User: What surface of the target does the binder cover? The binder is a nanobody, and the target is a cyanobacterial anti-sigma factor antagonist.

Target: MNQNIKIIQLTGILDGTQADQLRNEVSQCLTTGARCVLIDFQDVTFMDSSGLAALITAVRLIHDQGKKLYLCSVNQQVKMLLELTSMDRIFRIFADQEEFLTQAKDEPSS

Starting nanobody: EVQLVESGGGVVQPGGSLRLSCVASRIEFALPLTAWYRQTPGNQRDWLATIVGGIITQYADSVKGRFTVSRDNAKNTVYLQMNSLRPEDTALYYCRDFIDEYWGQGTLVTVSS

Predicted structure:
Amino acid sequence: MNQNIKIIQLTGILDGTQADQLRNEVSQCLTTGARCVLIDFQDVTFMDSSGLAALITAVRLIHDQGKKLYLCSVNQQVKMLLELTSMDRIFRIFADQEEFLTQAKDEPSS
Amino acid sequence: EVQLVESGGGVVQPGGSLRLSCVASRIEFALPLTAWYRQTPGNQRDWLATIVGGIITQYADSVKGRFTVSRDNAKNTVYLQMNSLRPEDTALYYCRDFIDEYWGQGTLVTVSS
């Protein structure tokens, strides 16, 4: 288990109702000393603009601490929303957790 | 590399308004995520507002209803419209880009009678 990486797994429909939960999970990750956070969308079926707003709050909280946020396993609907808002320029997105763990192991902490 | 320049700060009386501007130096970019922060001496920078792709805006509770963030793509500029200003809003105001993690140098807003 790599203690420099924390994984948050989301499920179902990512909308504004998940904002508090996501913020709390991110805050907990930041207190553990993790260098980066991976959000796994494998079980996410749909994301609306309020869900994207919750994700942006997570980005801000993590980047305020000088750490990085990554995504994996996004479906086509989520990918389209990220591209329409140009948020794909902010996120590095991996196919799945295994790809992330293989590639991100070698990322140095700043 | 993106460099950000804030402007529009100044001295204003309570209840007044100011509009801050954040201009990025590179012509080719669209800033998909820009945020405004402010800082008072001896304190950490406080998040105020975020704009995403010109579509989604978020505000801290302390400024919701008084501040509005917006974007003019033709001018490559993000604005912070500040209304109903209070002495507590006196601070150095910064914009932030999340692609390159760069901060501007800040613009000073002073609210006093």

Advisor: A mostly helical patch, with hydrophobic L52, I56, M87 and I90 bordered by polar T57, R60, H63, D64, S86 and R89. Numbering is sequential along each chain, with no antibody scheme. All structures and binding effects here are computed from a model of the interface, not measured.

User: Does the nanobody variant A30G, Q58N, F98Y, I99L enhance binding?

Advisor: No, predicted binding falls sharply. Position 30 loses its backbone hydrogen bond to target R89, and the shorter N58 loses glutamine's bonds to target A53 and T57. Y98 and L99 keep their contacts, so the lost bonds are plausible causes.

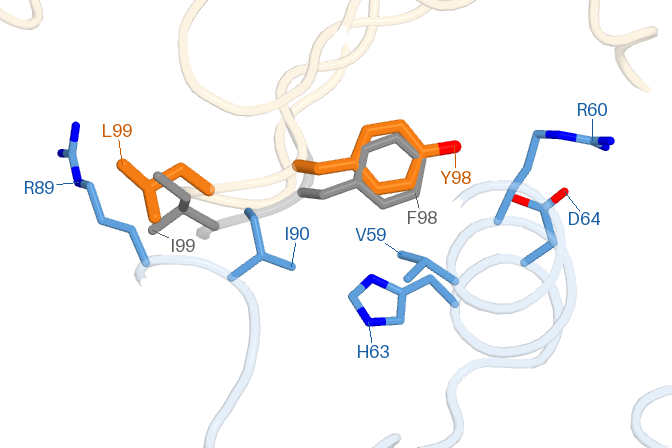
F98Y and I99L near target R60, H63, R89 and I90, with old side chains gray, new ones orange and target residues blue. In every panel, a dashed line is a polar contact in that particular model; a bond that most other predictions lack is treated as absent in the text.

User: Would L33V, V52T, F98I, I99V bind less well than the current lead?

Advisor: Yes, far less well in the prediction. V33 no longer reaches target I90, V99 lets go of target R89, and I98 trades packing against target H63 for a backbone hydrogen bond. T52 keeps valine's partners. The smaller side chains probably fill the interface poorly.

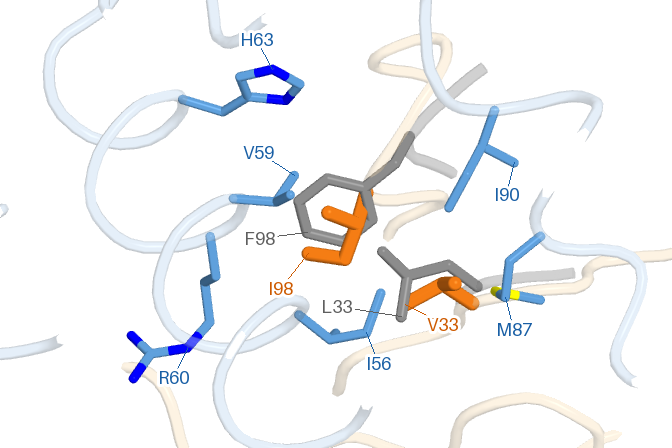
L33V and F98I near target I56, R60, H63, M87 and I90.

User: Say what G54A does to the interaction.

Advisor: Nothing notable; the modelled interaction holds. Neither residue at this CDR2 position steadily contacts the target.

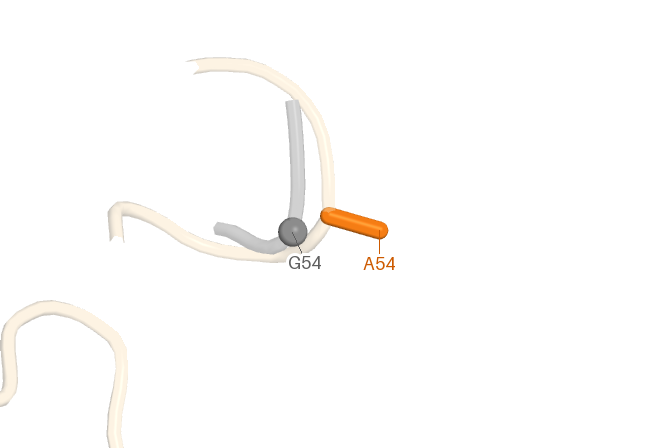
G54A, with no target residue close enough to draw.

User: Quick q: does G53H make it bind better?

Advisor: No, predicted binding stays about the same. Glycine only grazes target T85, and histidine adds just a brush with target S86.

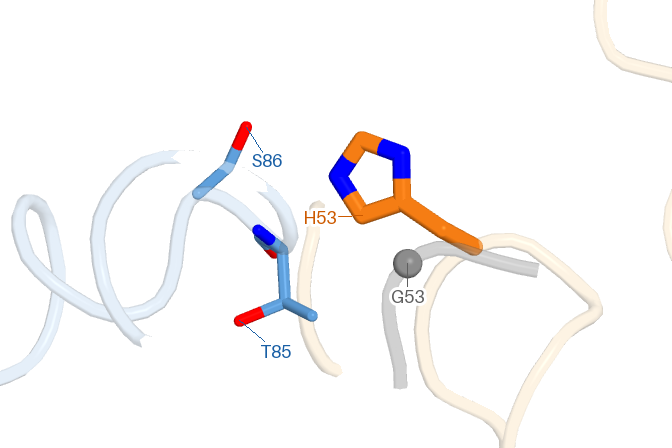
G53H beside target T85 and S86.

User: Does L33G, T50I, V52L, I99D enhance binding?

Advisor: No, predicted binding drops steeply, and the complex cannot be placed reliably. Glycine removes the leucine that lay against target I56, M87 and I90, a likely cost, though no mutation is isolated.

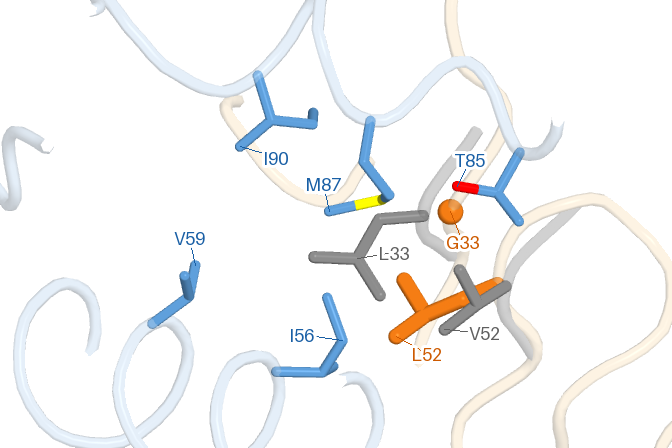
V52L and L33G, laid onto the earlier design's pose, near target I56, M87 and I90.

User: Would L33V, V52H, R96S, F98M bind less well?

Advisor: Yes, it is predicted to be far weaker, with no dependable binding position. Serine cannot reproduce R96's salt bridge to target D64, and histidine may be too polar for target I56 and M87.

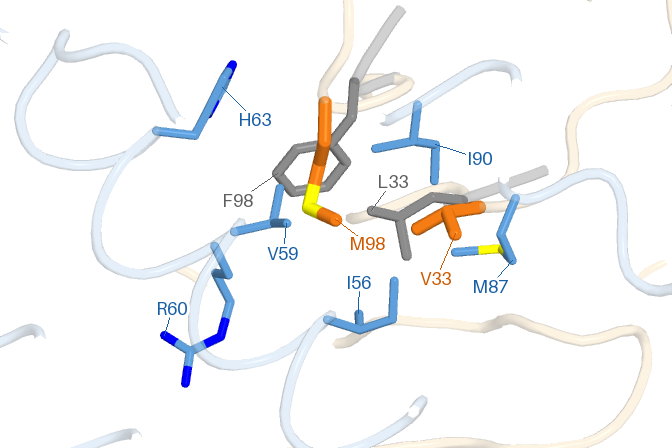
F98M and L33V near target I56, R60, H63, M87 and I90.

User: Say what I56N does.

Advisor: It loosens the modelled interaction. The binder's I56 rests against target L52, while asparagine finds no lasting partner, suggesting this spot needs a nonpolar side chain.

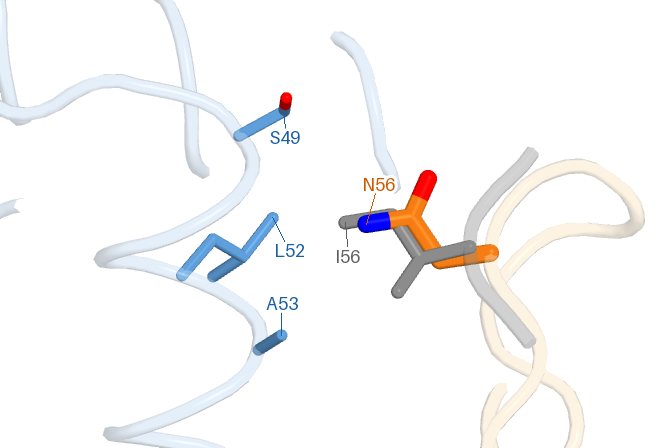
I56N near target S49, L52 and A53.

User: Quick q: does L33F, V52A, F98S, E101D bind better?

Advisor: No, it is predicted to bind worse. F33 swaps target M87 for V59, while A52 keeps valine's partners. S98 gives up packing against target R60 and H63 for a backbone hydrogen bond, and D101 loses glutamate's bond to that histidine, perhaps by being too short.

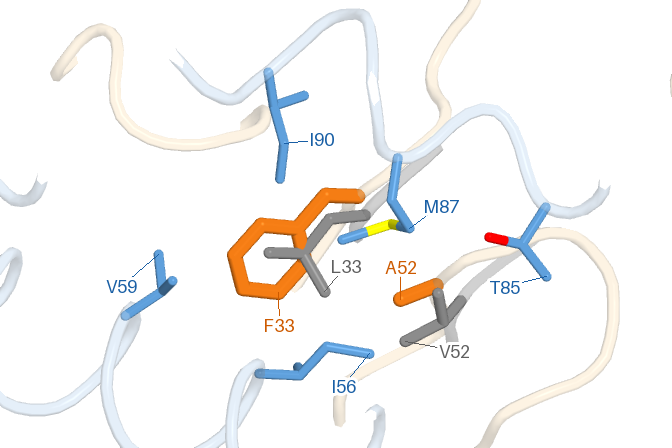
L33F and V52A near target I56, V59, M87 and I90.

User: Does G53A, F98L, I99M, E101L enhance binding?

Advisor: No, computed binding is much weaker. A53 gains target T85, M99 adds target S86 and M87, and binder D100 pairs with target R89. But L98 leaves target R60 and H63, and L101 cannot hydrogen-bond to that histidine. Those losses, or others nearby, may outweigh the gains.

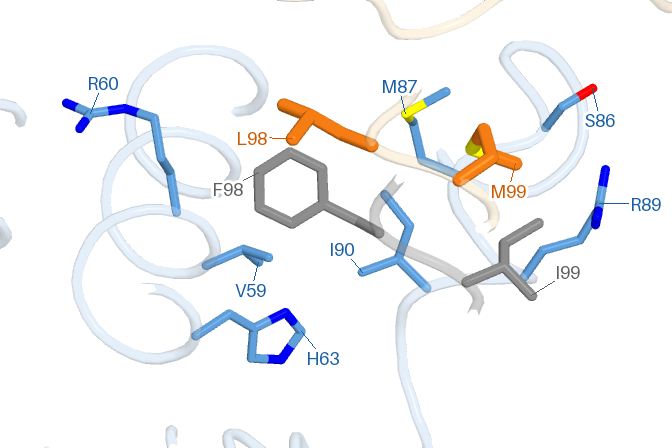
I99M and F98L near target R60, H63, M87, R89 and I90.

User: Would A30M, G53D, I56A, Q58P bind less well?

Advisor: Yes, far less well by prediction, and its placement is uncertain. Proline cannot supply glutamine's hydrogen bonds to target A53 and T57, and alanine offers target L52 less surface. Either could contribute.

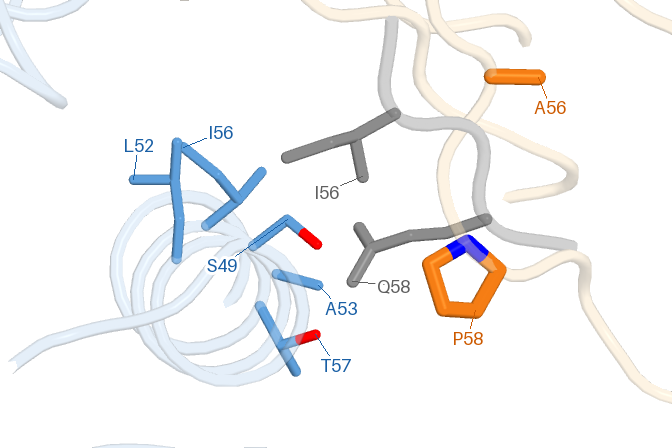
Q58P and I56A, laid onto the earlier design's pose, near target L52, A53 and T57.

User: Say what P32K does.

Advisor: It loosens the predicted interaction. This CDR1 proline nestles against target S86, R89 and I90, whereas lysine only skims S86, possibly repelled by R89. Binder R96 also loses hold of target H63.

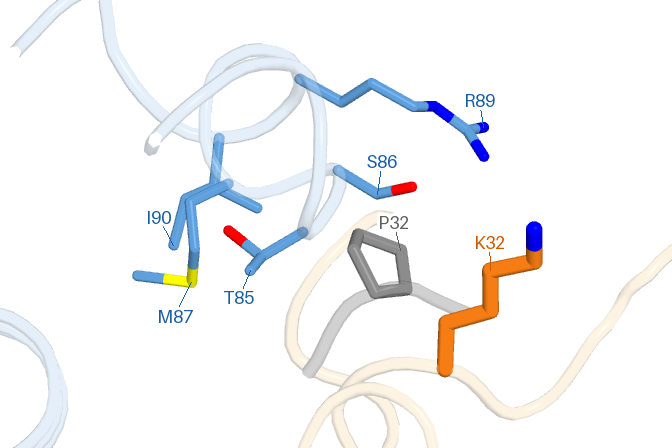
P32K near target S86, R89 and I90.

User: Quick q: does F29Y, P32I, V52L, F98L bind better?

Advisor: Yes, predicted binding goes up, and this becomes the current lead. The longer binder L52 keeps target I56 and M87 and adds the target's own L52, plausibly filling the hydrophobic patch better. I32 retains target S86 and R89, while Y29 and L98 make only glancing contact. No single mutation can take the credit.

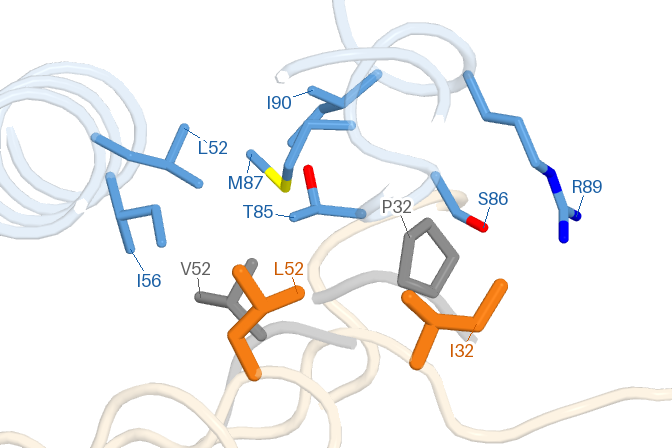
P32I and V52L near target L52, I56, S86, M87 and R89.

User: Does L33V enhance binding of this new lead?

Advisor: No, it greatly reduces predicted binding. Leucine presses against target I56 and M87, while valine merely brushes M87 and I90. Leucine's extra reach appears to matter.

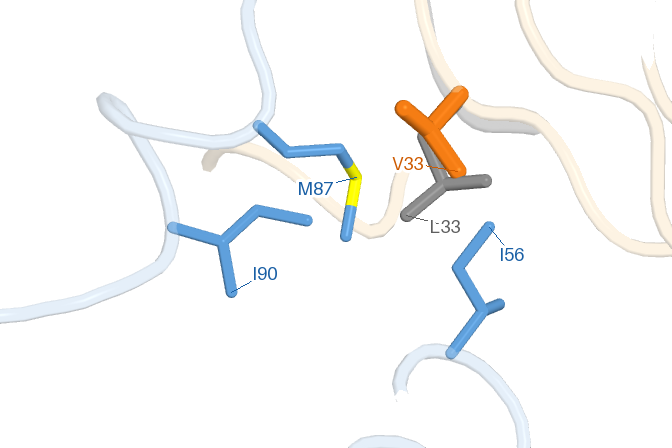
L33V near target I56, M87 and I90.

User: Would A30R bind less well?

Advisor: No, it is expected to bind about as well. In the current lead, position 30 has no steady target contact, and arginine adds none.

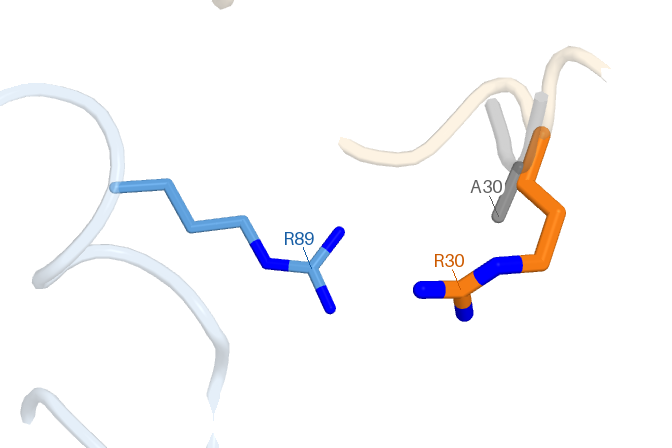
A30R near target R89.

User: Say what D100S does.

Advisor: It loosens the modelled interaction severely. In the current lead, this CDR3 aspartate forms a salt bridge with target R89. Neutral serine loses it, which probably explains the drop.

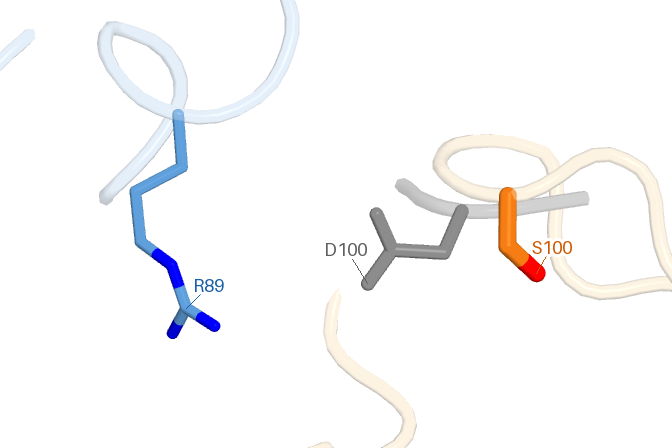
D100S near target R89.

User: Quick q: does T50Y, L52I, Q58W, I99L bind better?

Advisor: No, it is predicted to bind far worse, with no trustworthy arrangement of the complex. Tyrosine and tryptophan may crowd the target helix around I56 and T57, and the glutamine that bonded there is gone.

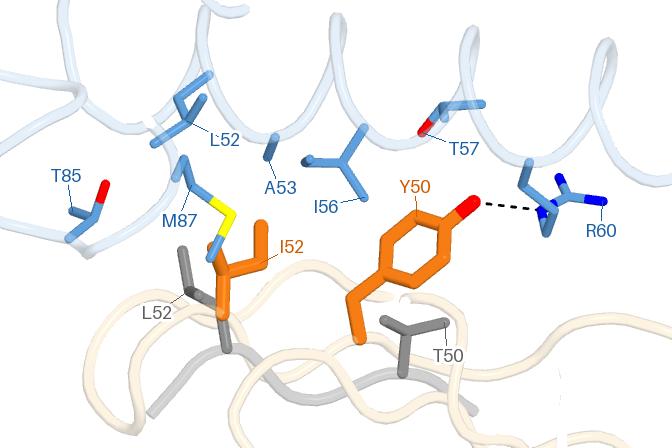
L52I and T50Y near target L52, I56, R60 and M87.

User: Does I56Y enhance binding?

Advisor: No, predicted binding falls heavily. The binder's isoleucine now meets target L52, A53 and I56, and tyrosine keeps only the latter two. As with asparagine, losing target L52 accompanies the decline, suggesting a compact aliphatic side chain fits best.

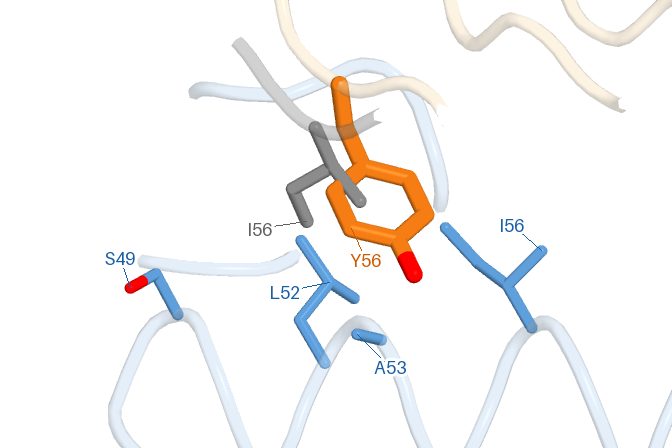
I56Y near target L52, A53 and I56.

User: Would E101T bind less well?

Advisor: Yes, much less well in the model. Glutamate hydrogen-bonds to target H63, which threonine hardly reaches. Together with the aspartate variant, this suggests that length matters.

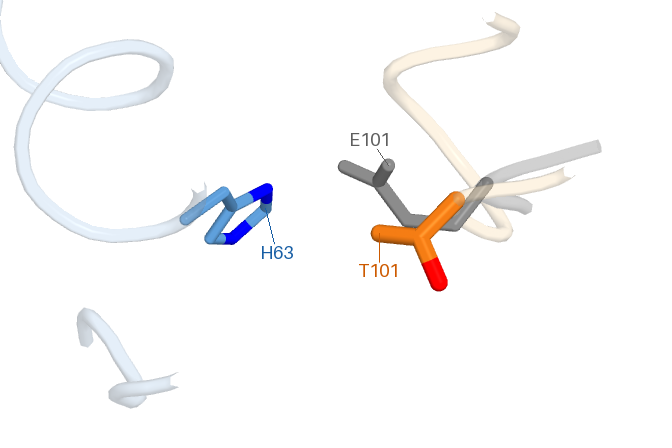
E101T beside target H63.

User: Say what I99G does.

Advisor: It tightens the predicted interaction and becomes the current lead. Glycine gives up isoleucine's packing against target R89 and I90, while binder I32 gains I90. Removing bulk may let the loops settle, though the contacts alone don't explain the gain.

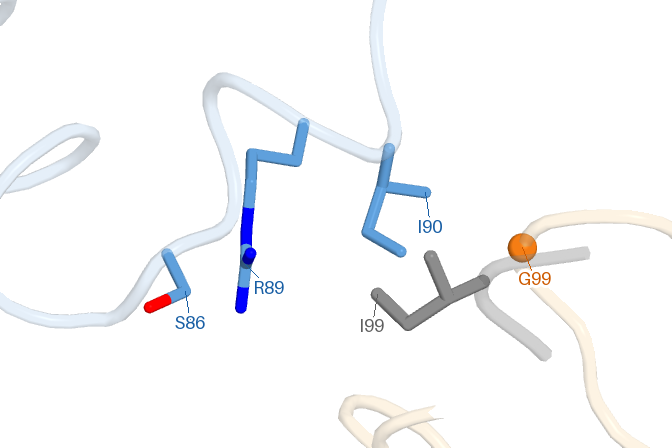
I99G near target S86, R89 and I90.

User: Which design is best overall?

Advisor: That one, carrying F29Y, P32I, V52L, F98L and I99G. It is predicted to bind far better than the start, with a confidently modelled interface.

Final nanobody: EVQLVESGGGVVQPGGSLRLSCVASRIEYALILTAWYRQTPGNQRDWLATILGGIITQYADSVKGRFTVSRDNAKNTVYLQMNSLRPEDTALYYCRDLGDEYWGQGTLVTVSS

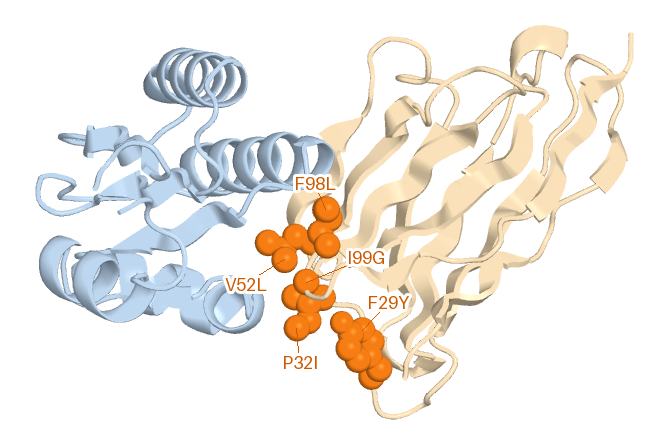
The final complex, with the target pale blue, the binder pale orange and side chains that differ from the start as orange spheres.

User: So what does this target want from a binder?

Advisor: The predictions favor aliphatic side chains over its hydrophobic patch: binder I32, L33, L52 and I56 together cover target L52, I56, M87 and I90, with the small G99 alongside.

Around that core, they favor polar partners with enough reach. Binder Q58 bonds to target A53 and T57, E101 to target H63, and R96 and framework Y37 to target D64, while binder W47 and L98 lie against target R60. D100 is also worth keeping, although its salt bridge to target R89 is not among the final model's main contacts.

Binder positions 30, 53 and 54 tolerate the single mutations tried. The predictions argue against shrinking L33, shortening E101, neutralizing D100, or placing lysine at 32 or asparagine or tyrosine at 56.